The target is a bacterial amino acid-binding protein, or possibly one domain of it. The site is a patch of beta strands with exposed hydrophobic side chains, bordered by loops that carry acidic residues. A 90-residue minibinder lies against it, using its first and third helices.

Target sequence: MKDICLVQNNRPSLLVDIGLTLGKVGVNIEGLSHSSVDELAIVHFLVEDVQVAVDALAEIGIESAVVSDVFVFDKDAENVTGKSGSFGQICNTLVEHNLTIKFGYPAENNRFVFGIDDIEKATELLSSVS

Starting binder: SELERMQAVARRVYALYLDIAKKLARRLEKRKNERLLERLADTVEKIYAKYAEVMAADEEGAAKLLPEFIREGHNDLEQIMVDLIAADAQ

This is the structural model for those sequences.
């Protein structure tokens, strides 16, 4: 699984177009983040078949997609689902070990996605699945 | 040709990056944020230089340079946006 990031104009149908375009080619959006500054948007989303997603977006004129590796934290596998304060503890562990969280967003099946400067270290610290 | 296709992509992405930069410049000028304005100006020069390399390349060169142009321009503009959001929160 990888993150796709877009910097685009924040037009009303942006998320609609992304979602419907990927749906037509059978790509599931596993998690998504949308932020805006005035009329500009930053969109991050998680997909499994990255190349199919990138190609589909290019067909509708979205040609500036950037793909990144991410750390995907599985709350169910780590037995922290529904435990209050656990997200803060996870982030504290990363920060205490001098990792920089560049972005983050929730994903399906009780996962959390971290854009982070050292995925191997994050995995060693927090994941029993690697 | 595949070269023409890649150069057309570069042209469209360059137009997008210039539009993004223009909108960022307007906001940064209103905020009088001279440090981020200087970074933005440097970023625009870097984006143009890489764009020019793609447009001057042969097919093999363009295949290597186009992804770098897209990624580097995206990352630099995104970081300026993130830093602007952080500055606005203060």
């Amino acid at each position: 699984m990888k993150d796709i990031c877009l910097v685009q104009n924040n037009r009303p149908s942006l998320l609609v177009d992304i979602g419907l375009t990927l749906g037509k080619v059978g790509v599931n959006i596993e998690g998504l983040s949308h932020s805006s500054v005035d009329e500009l948007a930053i969109v991050h989303f998680l997909v499994e078949d990255v190349q199919v997603a990138v190609d589909a977006l290019a067909e509708i004129g979205i040609e500036s997609a950037v793909v990144s590796d991410v750390f995907v934290f599985d709350k169910d596998a780590e037995n922290v689902t529904g435990k209050s304060g656990s997200f803060g503890q996870i982030c504290n562990t990363l920060v205490e070990h001098n990792l920089t969280i560049k972005f983050g967003y929730p994903a399906e099946n009780n996962r959390f996605v971290f854009g982070i400067d050292d995925i191997e270290k994050a995995t060693e610290l927090l994941s029993s699945v690697s | 040709s595949e070269l023409e296709r890649m150069q057309a992509v570069a042209r469209r992405v360059y137009a997008l990056y210039l539009d993004i930069a223009k909108k960022l410049a307007r906001r940064l000028e209103k905020r009088k944020n001279e440090r981020l304005l200087e970074r933005l100006a440097d970023t625009v020069e870097k984006i143009y230089a890489k764009y020019a390399e793609v447009m001057a390349a042969d097919e093999e060169g363009a295949a290597k340079l186009l992804p770098e142009f897209i990624r580097e321009g995206h990352n630099d503009l995104e970081q300026i946006m993130v830093d602007l959001i952080a500055a606005d929160a203060q």

All structures and outcomes here are computed, with each verdict resting on a score for the predicted interface and none on an experiment. Each variant makes one substitution in the best design so far and is compared with that design.

## V13Y

Q: V13, on the binder's first helix, rests against E63 in a target loop. What happens when it becomes tyrosine?

A: V13Y is predicted to diminish binding sharply, so valine stays. The binder can no longer be placed reliably on the target, which leaves no new contacts to inspect. The aromatic ring may be too large for the space beside the loop.

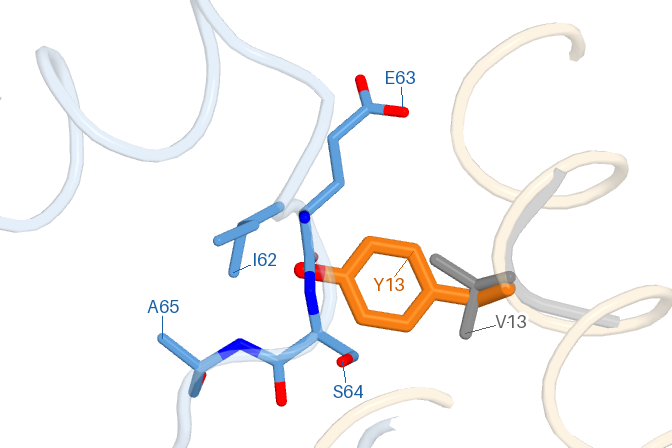
V13Y laid onto the earlier design's pose near target I62, E63, S64 and A65, with the old side chain gray, the new one orange and target residues blue. Dashes in these pictures mark polar contacts in a single prediction; only those that persist from model to model count as bonds in the text.

## L84I

Q: On the binder's third helix, L84 touches target V37. How does its isomer, isoleucine, compare?

A: L84I is computed to be favorable, and this variant becomes the best design so far. I84 touches the same valine, so the contacts alone do not explain the gain. Branching closer to the backbone may give a better fit against V37.

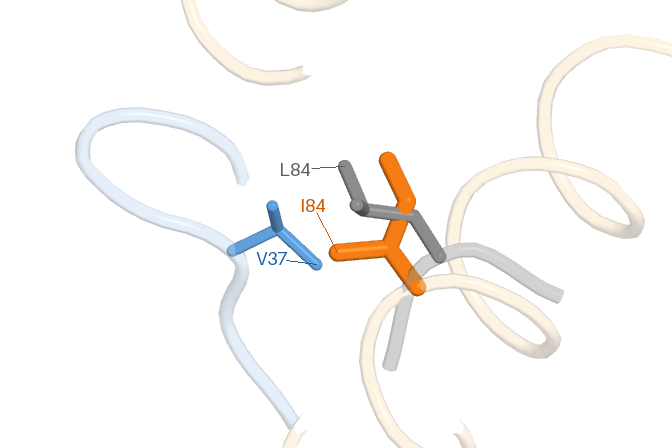
L84I beside target V37.

## I20F

Q: Binder I20, in the first helix, sits against the hydrophobic target residues V7 and L40. What does phenylalanine do here?

A: I20F is far inferior by the score and is dropped. The ring still reaches V7 and L40, but binder E78 and M81 lose touch with V7, and binder D19 loses its hydrogen bond to target N9. New contacts with target S36 and V37 appear, suggesting that the extra bulk shifts the binder on the strands.

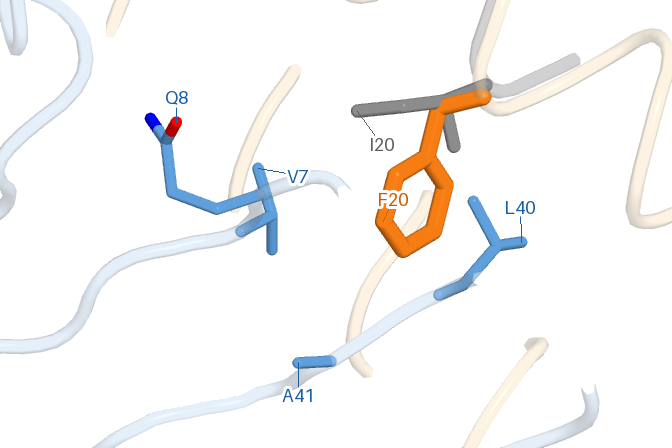
I20F among target V7, Q8, L40 and A41.

## Y17N

Q: Y17 of the first helix leans on target S64. What follows from replacing it with the smaller asparagine?

A: Predicted binding is about the same with Y17N, and the design keeps tyrosine. N17 makes no consistent target contact, and the salt bridge from binder R26 to target E39 also disappears. Neither interaction seems essential here.

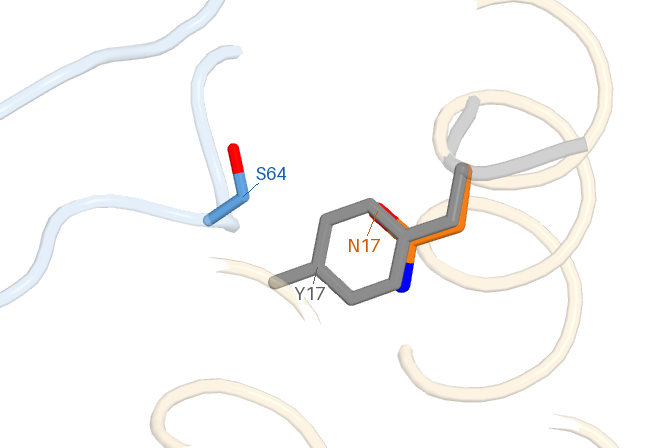
Y17N beside target S64.

## M81A

Q: M81 reaches from the third helix into a cluster of target side chains: V7, V37, L40 and I42. How does alanine fare in its place?

A: M81A is predicted to destabilize the complex greatly and is not kept. Alanine only grazes V37, L40 and I42, and binder K23 loses contact with L40. Binder H74 gains a hydrogen bond to the target backbone at S64, but that probably cannot offset the hydrophobic space left empty.

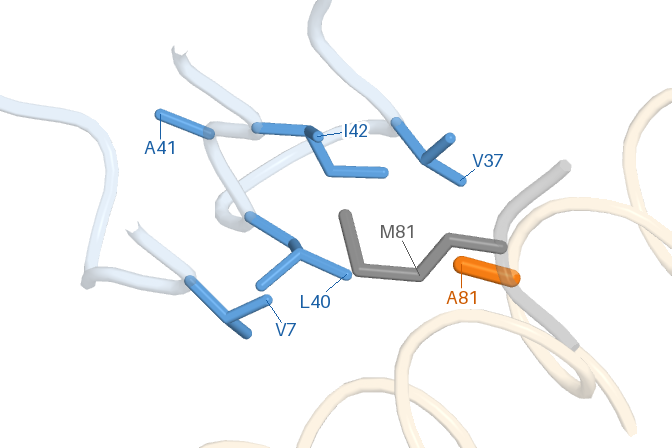
M81A with target V7, V37, L40, A41 and I42.

## A8G

Q: A8, early in the binder's first helix, has no lasting contact with the target. What is the effect of glycine?

A: A8G is predicted to boost binding and joins L84I in the best design so far. G8 has no lasting target contact either, so the interface offers no explanation. Glycine usually makes a helix less stable, which makes this a poor basis for a general rule.

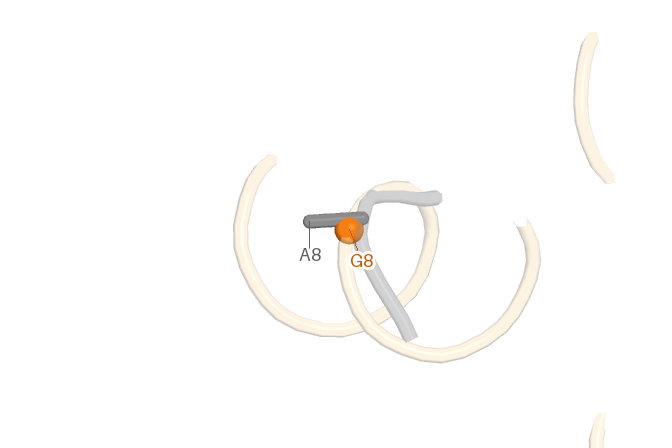
A8G, with no target residue close enough to be drawn.

## I20Y

Q: What if binder I20, which contacts target V7 and L40, becomes tyrosine?

A: I20Y is computed to be strongly unfavorable, and isoleucine remains. The binder adopts a different pose, in which Y20 hydrogen-bonds to target D38 and lies against D38, E39 and L40. Taken with the phenylalanine result, this suggests that an aromatic ring fits poorly where isoleucine sits.

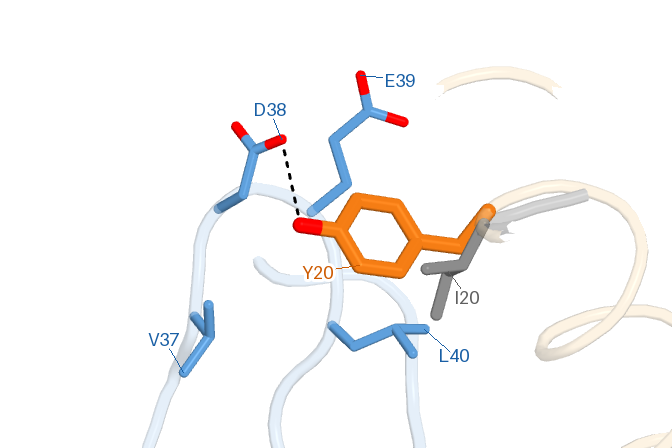
I20Y near target V37, D38, E39 and L40, with the old binder laid onto the new pose.

## M81A alongside G8

Q: The binder now carries G8, while M81 still meets target V7, V37, L40 and I42. What does M81A do in this setting?

A: It is again far inferior by the score, so methionine stays. A81 makes only glancing contact with V37, L40 and I42. Binder K23 gains a salt bridge to target E39 but loses L40, and binder V13 and E78 part from target S64 and V7, respectively. The repeat supports the idea that this cluster needs a long nonpolar side chain.

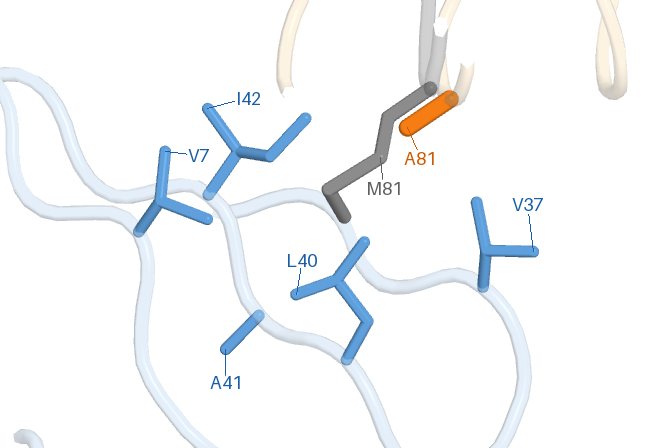
M81A in the updated design, with target V7, V37, L40, A41 and I42.

## K23D

Q: K23, on the first helix, hydrogen-bonds to target N9 and lies along E39 and L40. What happens when aspartate reverses its charge?

A: K23D is predicted to diminish binding greatly and is set aside. D23 still touches L40, but it puts a negative charge near E39, and N9 loses its hydrogen bonds from both this position and binder D19. Repulsion and the shorter reach probably both contribute.

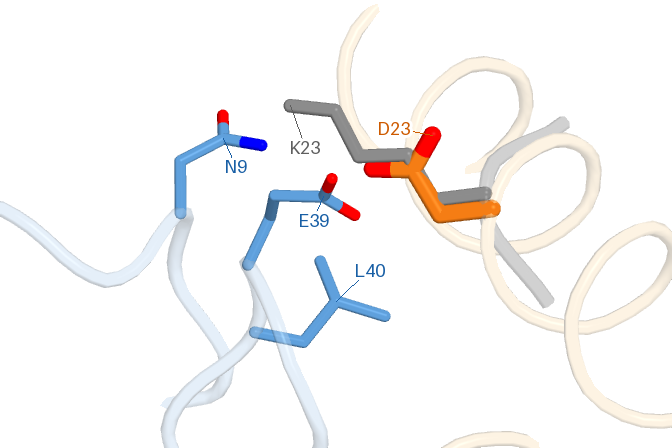
K23D with target N9, E39 and L40.

## I70L

Q: I70, on the third helix, rests on target S64. How does leucine compare?

A: I70L is computed to be highly unfavorable, so I70 is retained. Leucine only skims target residues E63 through V66. Elsewhere, binder E78 loses target V7 while binder M81 picks up target A41. Because the two isomers are equal in size, the shape presented to the loop is the likely cause.

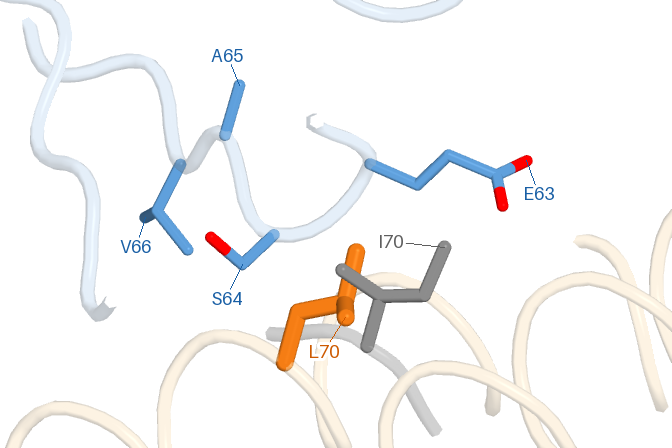
I70L near target E63, S64, A65 and V66.

## V13I

Q: In the best design so far, binder V13 touches both E63 and S64 of the target. What does isoleucine, one carbon larger, do?

A: V13I is inferior by the score and is not adopted. I13 keeps both partners, and new contacts form from binder R27 to target V37 and from binder M81 to target A41. No lost contact explains the result, though a tight space would fit both this penalty and the larger one for tyrosine.

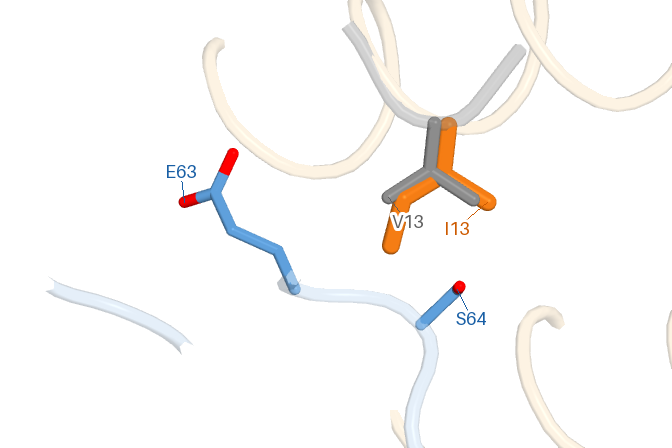
V13I beside target E63 and S64.

## E78T

Q: E78, in the third helix, lies against target V7 and I42 and hydrogen-bonds to target H44. How does threonine fare?

A: E78T is predicted to destabilize the complex, and glutamate stays. T78 still meets V7 and I42, but the bond to H44 is gone, and binder H74 loses V7. Threonine can form hydrogen bonds, but it is probably too short to make this one.

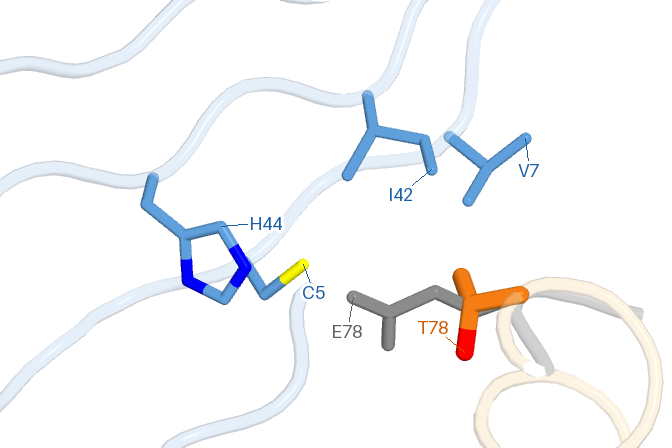
E78T with target C5, V7, I42 and H44.

## V13E

Q: What happens when binder V13, next to target E63 and S64, becomes glutamate?

A: V13E is predicted to diminish binding severely and is discarded. The prediction settles on no trustworthy arrangement of the complex, so there are no contacts to read. Glutamate is longer than valine and would bring a negative charge toward E63, making both crowding and repulsion plausible.

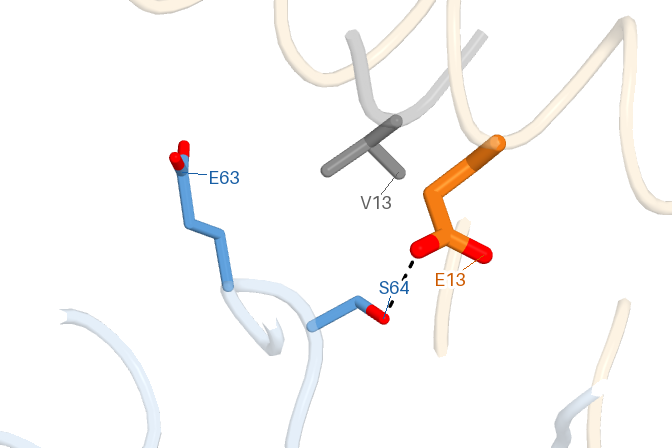
V13E with target E63 and S64.

## E78I

Q: Binder E78 combines contact with target V7 and I42 with a hydrogen bond to H44. What does the wholly nonpolar isoleucine do there?

A: E78I is computed to be very unfavorable and is not kept. As with threonine, V7 and I42 stay in contact, the H44 bond vanishes and binder H74 comes away from V7. The larger penalty may come from placing a bulkier branched group, with no polar atom, beside the target's histidine.

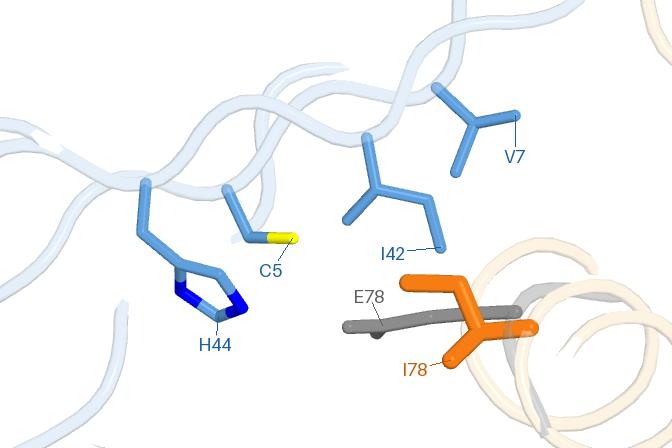
E78I with target C5, V7, I42 and H44.

## K23N

Q: Binder K23 spans target N9, E39 and L40. How does a neutral, polar asparagine compare?

A: K23N is far inferior by the score, so lysine remains. N23 keeps only L40, giving up the hydrogen bond to N9 and the contact with E39. Since asparagine is uncharged, repulsion is unlikely to be the whole explanation for K23D. Lysine's length and positive tip seem to matter in themselves.

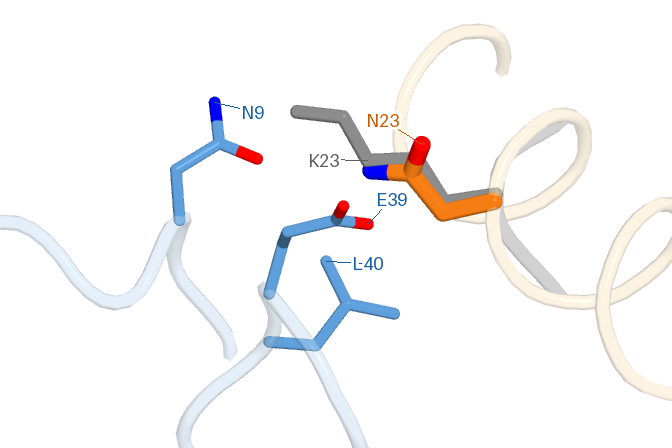
K23N with target N9, E39 and L40.

## R27A

Q: R27, late in the first helix, lies against target D38 and forms a salt bridge with it. What is the effect of alanine?

A: R27A is predicted to stabilize the complex and is carried forward with A8G and L84I. A27 only brushes target V37 and D38, but binder K30 and R31 now form salt bridges to D38, and binder M81 adds target A41. Removing the long arginine may let the acidic loop settle against these other positive partners.

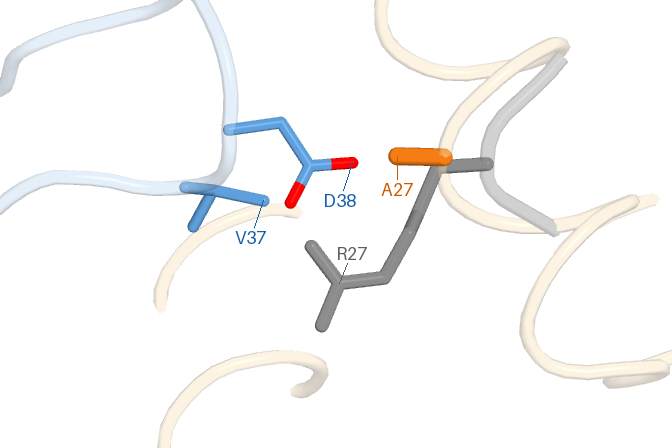
R27A beside target V37 and D38.

## L16V

Q: L16, on the first helix, makes faint contact with target V7, Q8 and S64. What does valine do in its place?

A: L16V is computed to be roughly neutral, and leucine is kept. V16 has no regular target contact, while binder A27 gains target D38 and binder H74 loses V7. The leucine's light contacts apparently contribute little.

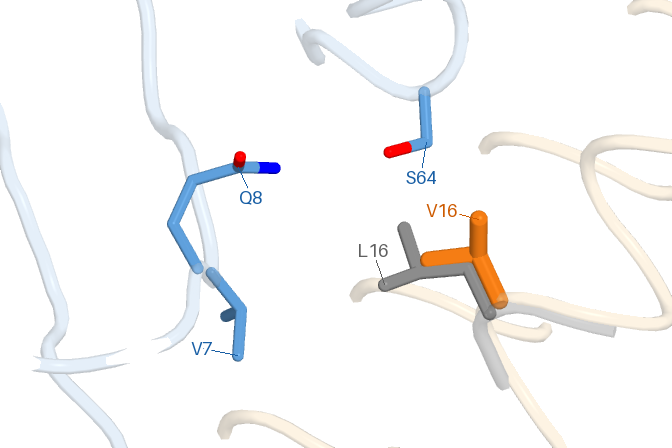
L16V near target V7, Q8 and S64.

## H74N

Q: H74, on the third helix, covers target C5, L6, V7 and V66. How does asparagine fare?

A: H74N is about level by the score, so histidine stays. N74 keeps V66 and hydrogen-bonds to the backbone of V7, while binder M81 loses its contact with V7. The new polar bond may make up for the reduced packing.

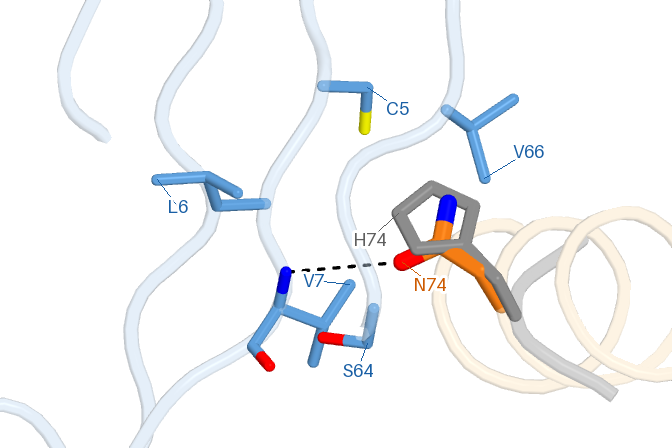
H74N with target C5, L6, V7, S64 and V66.

## V9S

Q: V9, in the binder's first helix, touches target E63. What happens with serine?

A: V9S leaves predicted binding essentially unchanged and is not carried forward. The serine hydroxyl hydrogen-bonds to E63, which seems to be an even trade for valine's nonpolar contact.

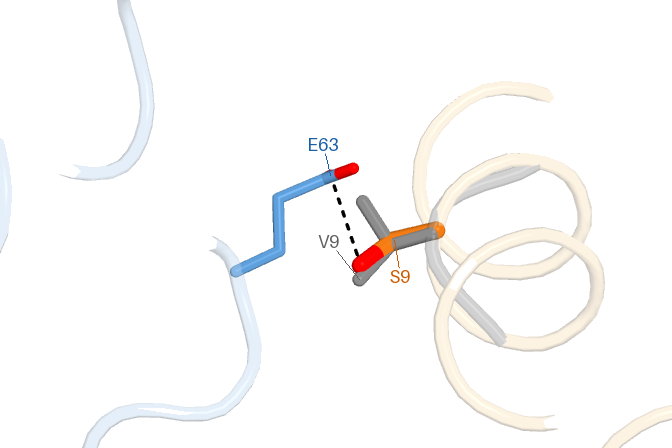
V9S beside target E63.

## The best design and what the target favors

The best design overall carries A8G, R27A and L84I. It is far superior to the starting binder by the score, and its interface is predicted with confidence.

Final binder: SELERMQGVARRVYALYLDIAKKLARALEKRKNERLLERLADTVEKIYAKYAEVMAADEEGAAKLLPEFIREGHNDLEQIMVDIIAADAQ

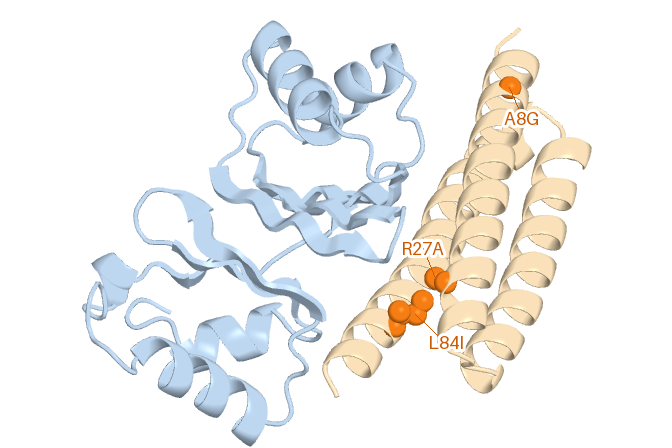
The whole final complex, with the target pale blue, the binder pale orange and the side chains that differ from the start as orange spheres.

The predictions favor a closely fitted hydrophobic center over target V7, V37, L40 and I42. Binder I20 and M81 supply it, and both aromatic rings at 20 and alanine at 81 are heavily penalized. Shape counts as well as size: isoleucine is preferred to leucine at binder position 84, against target V37, and at 70, against target S64. At binder position 13, compact valine does better than any of the larger residues tried.

Around that center, the predictions favor long polar side chains on the binder: lysine at 23 to reach target N9 and E39, and glutamate at 78 to reach target H44. Alanine is preferred to arginine at 27, with binder K30 and R31 pairing with target D38. Binder positions 9, 16, 17 and 74 each tolerate the one alternative tried, and the preference for glycine at 8 remains unexplained. By these predictions, the changes to avoid are adding bulk at 13 or 20, shortening 23, 78 or 81, and placing a negative charge beside target E39 or E63.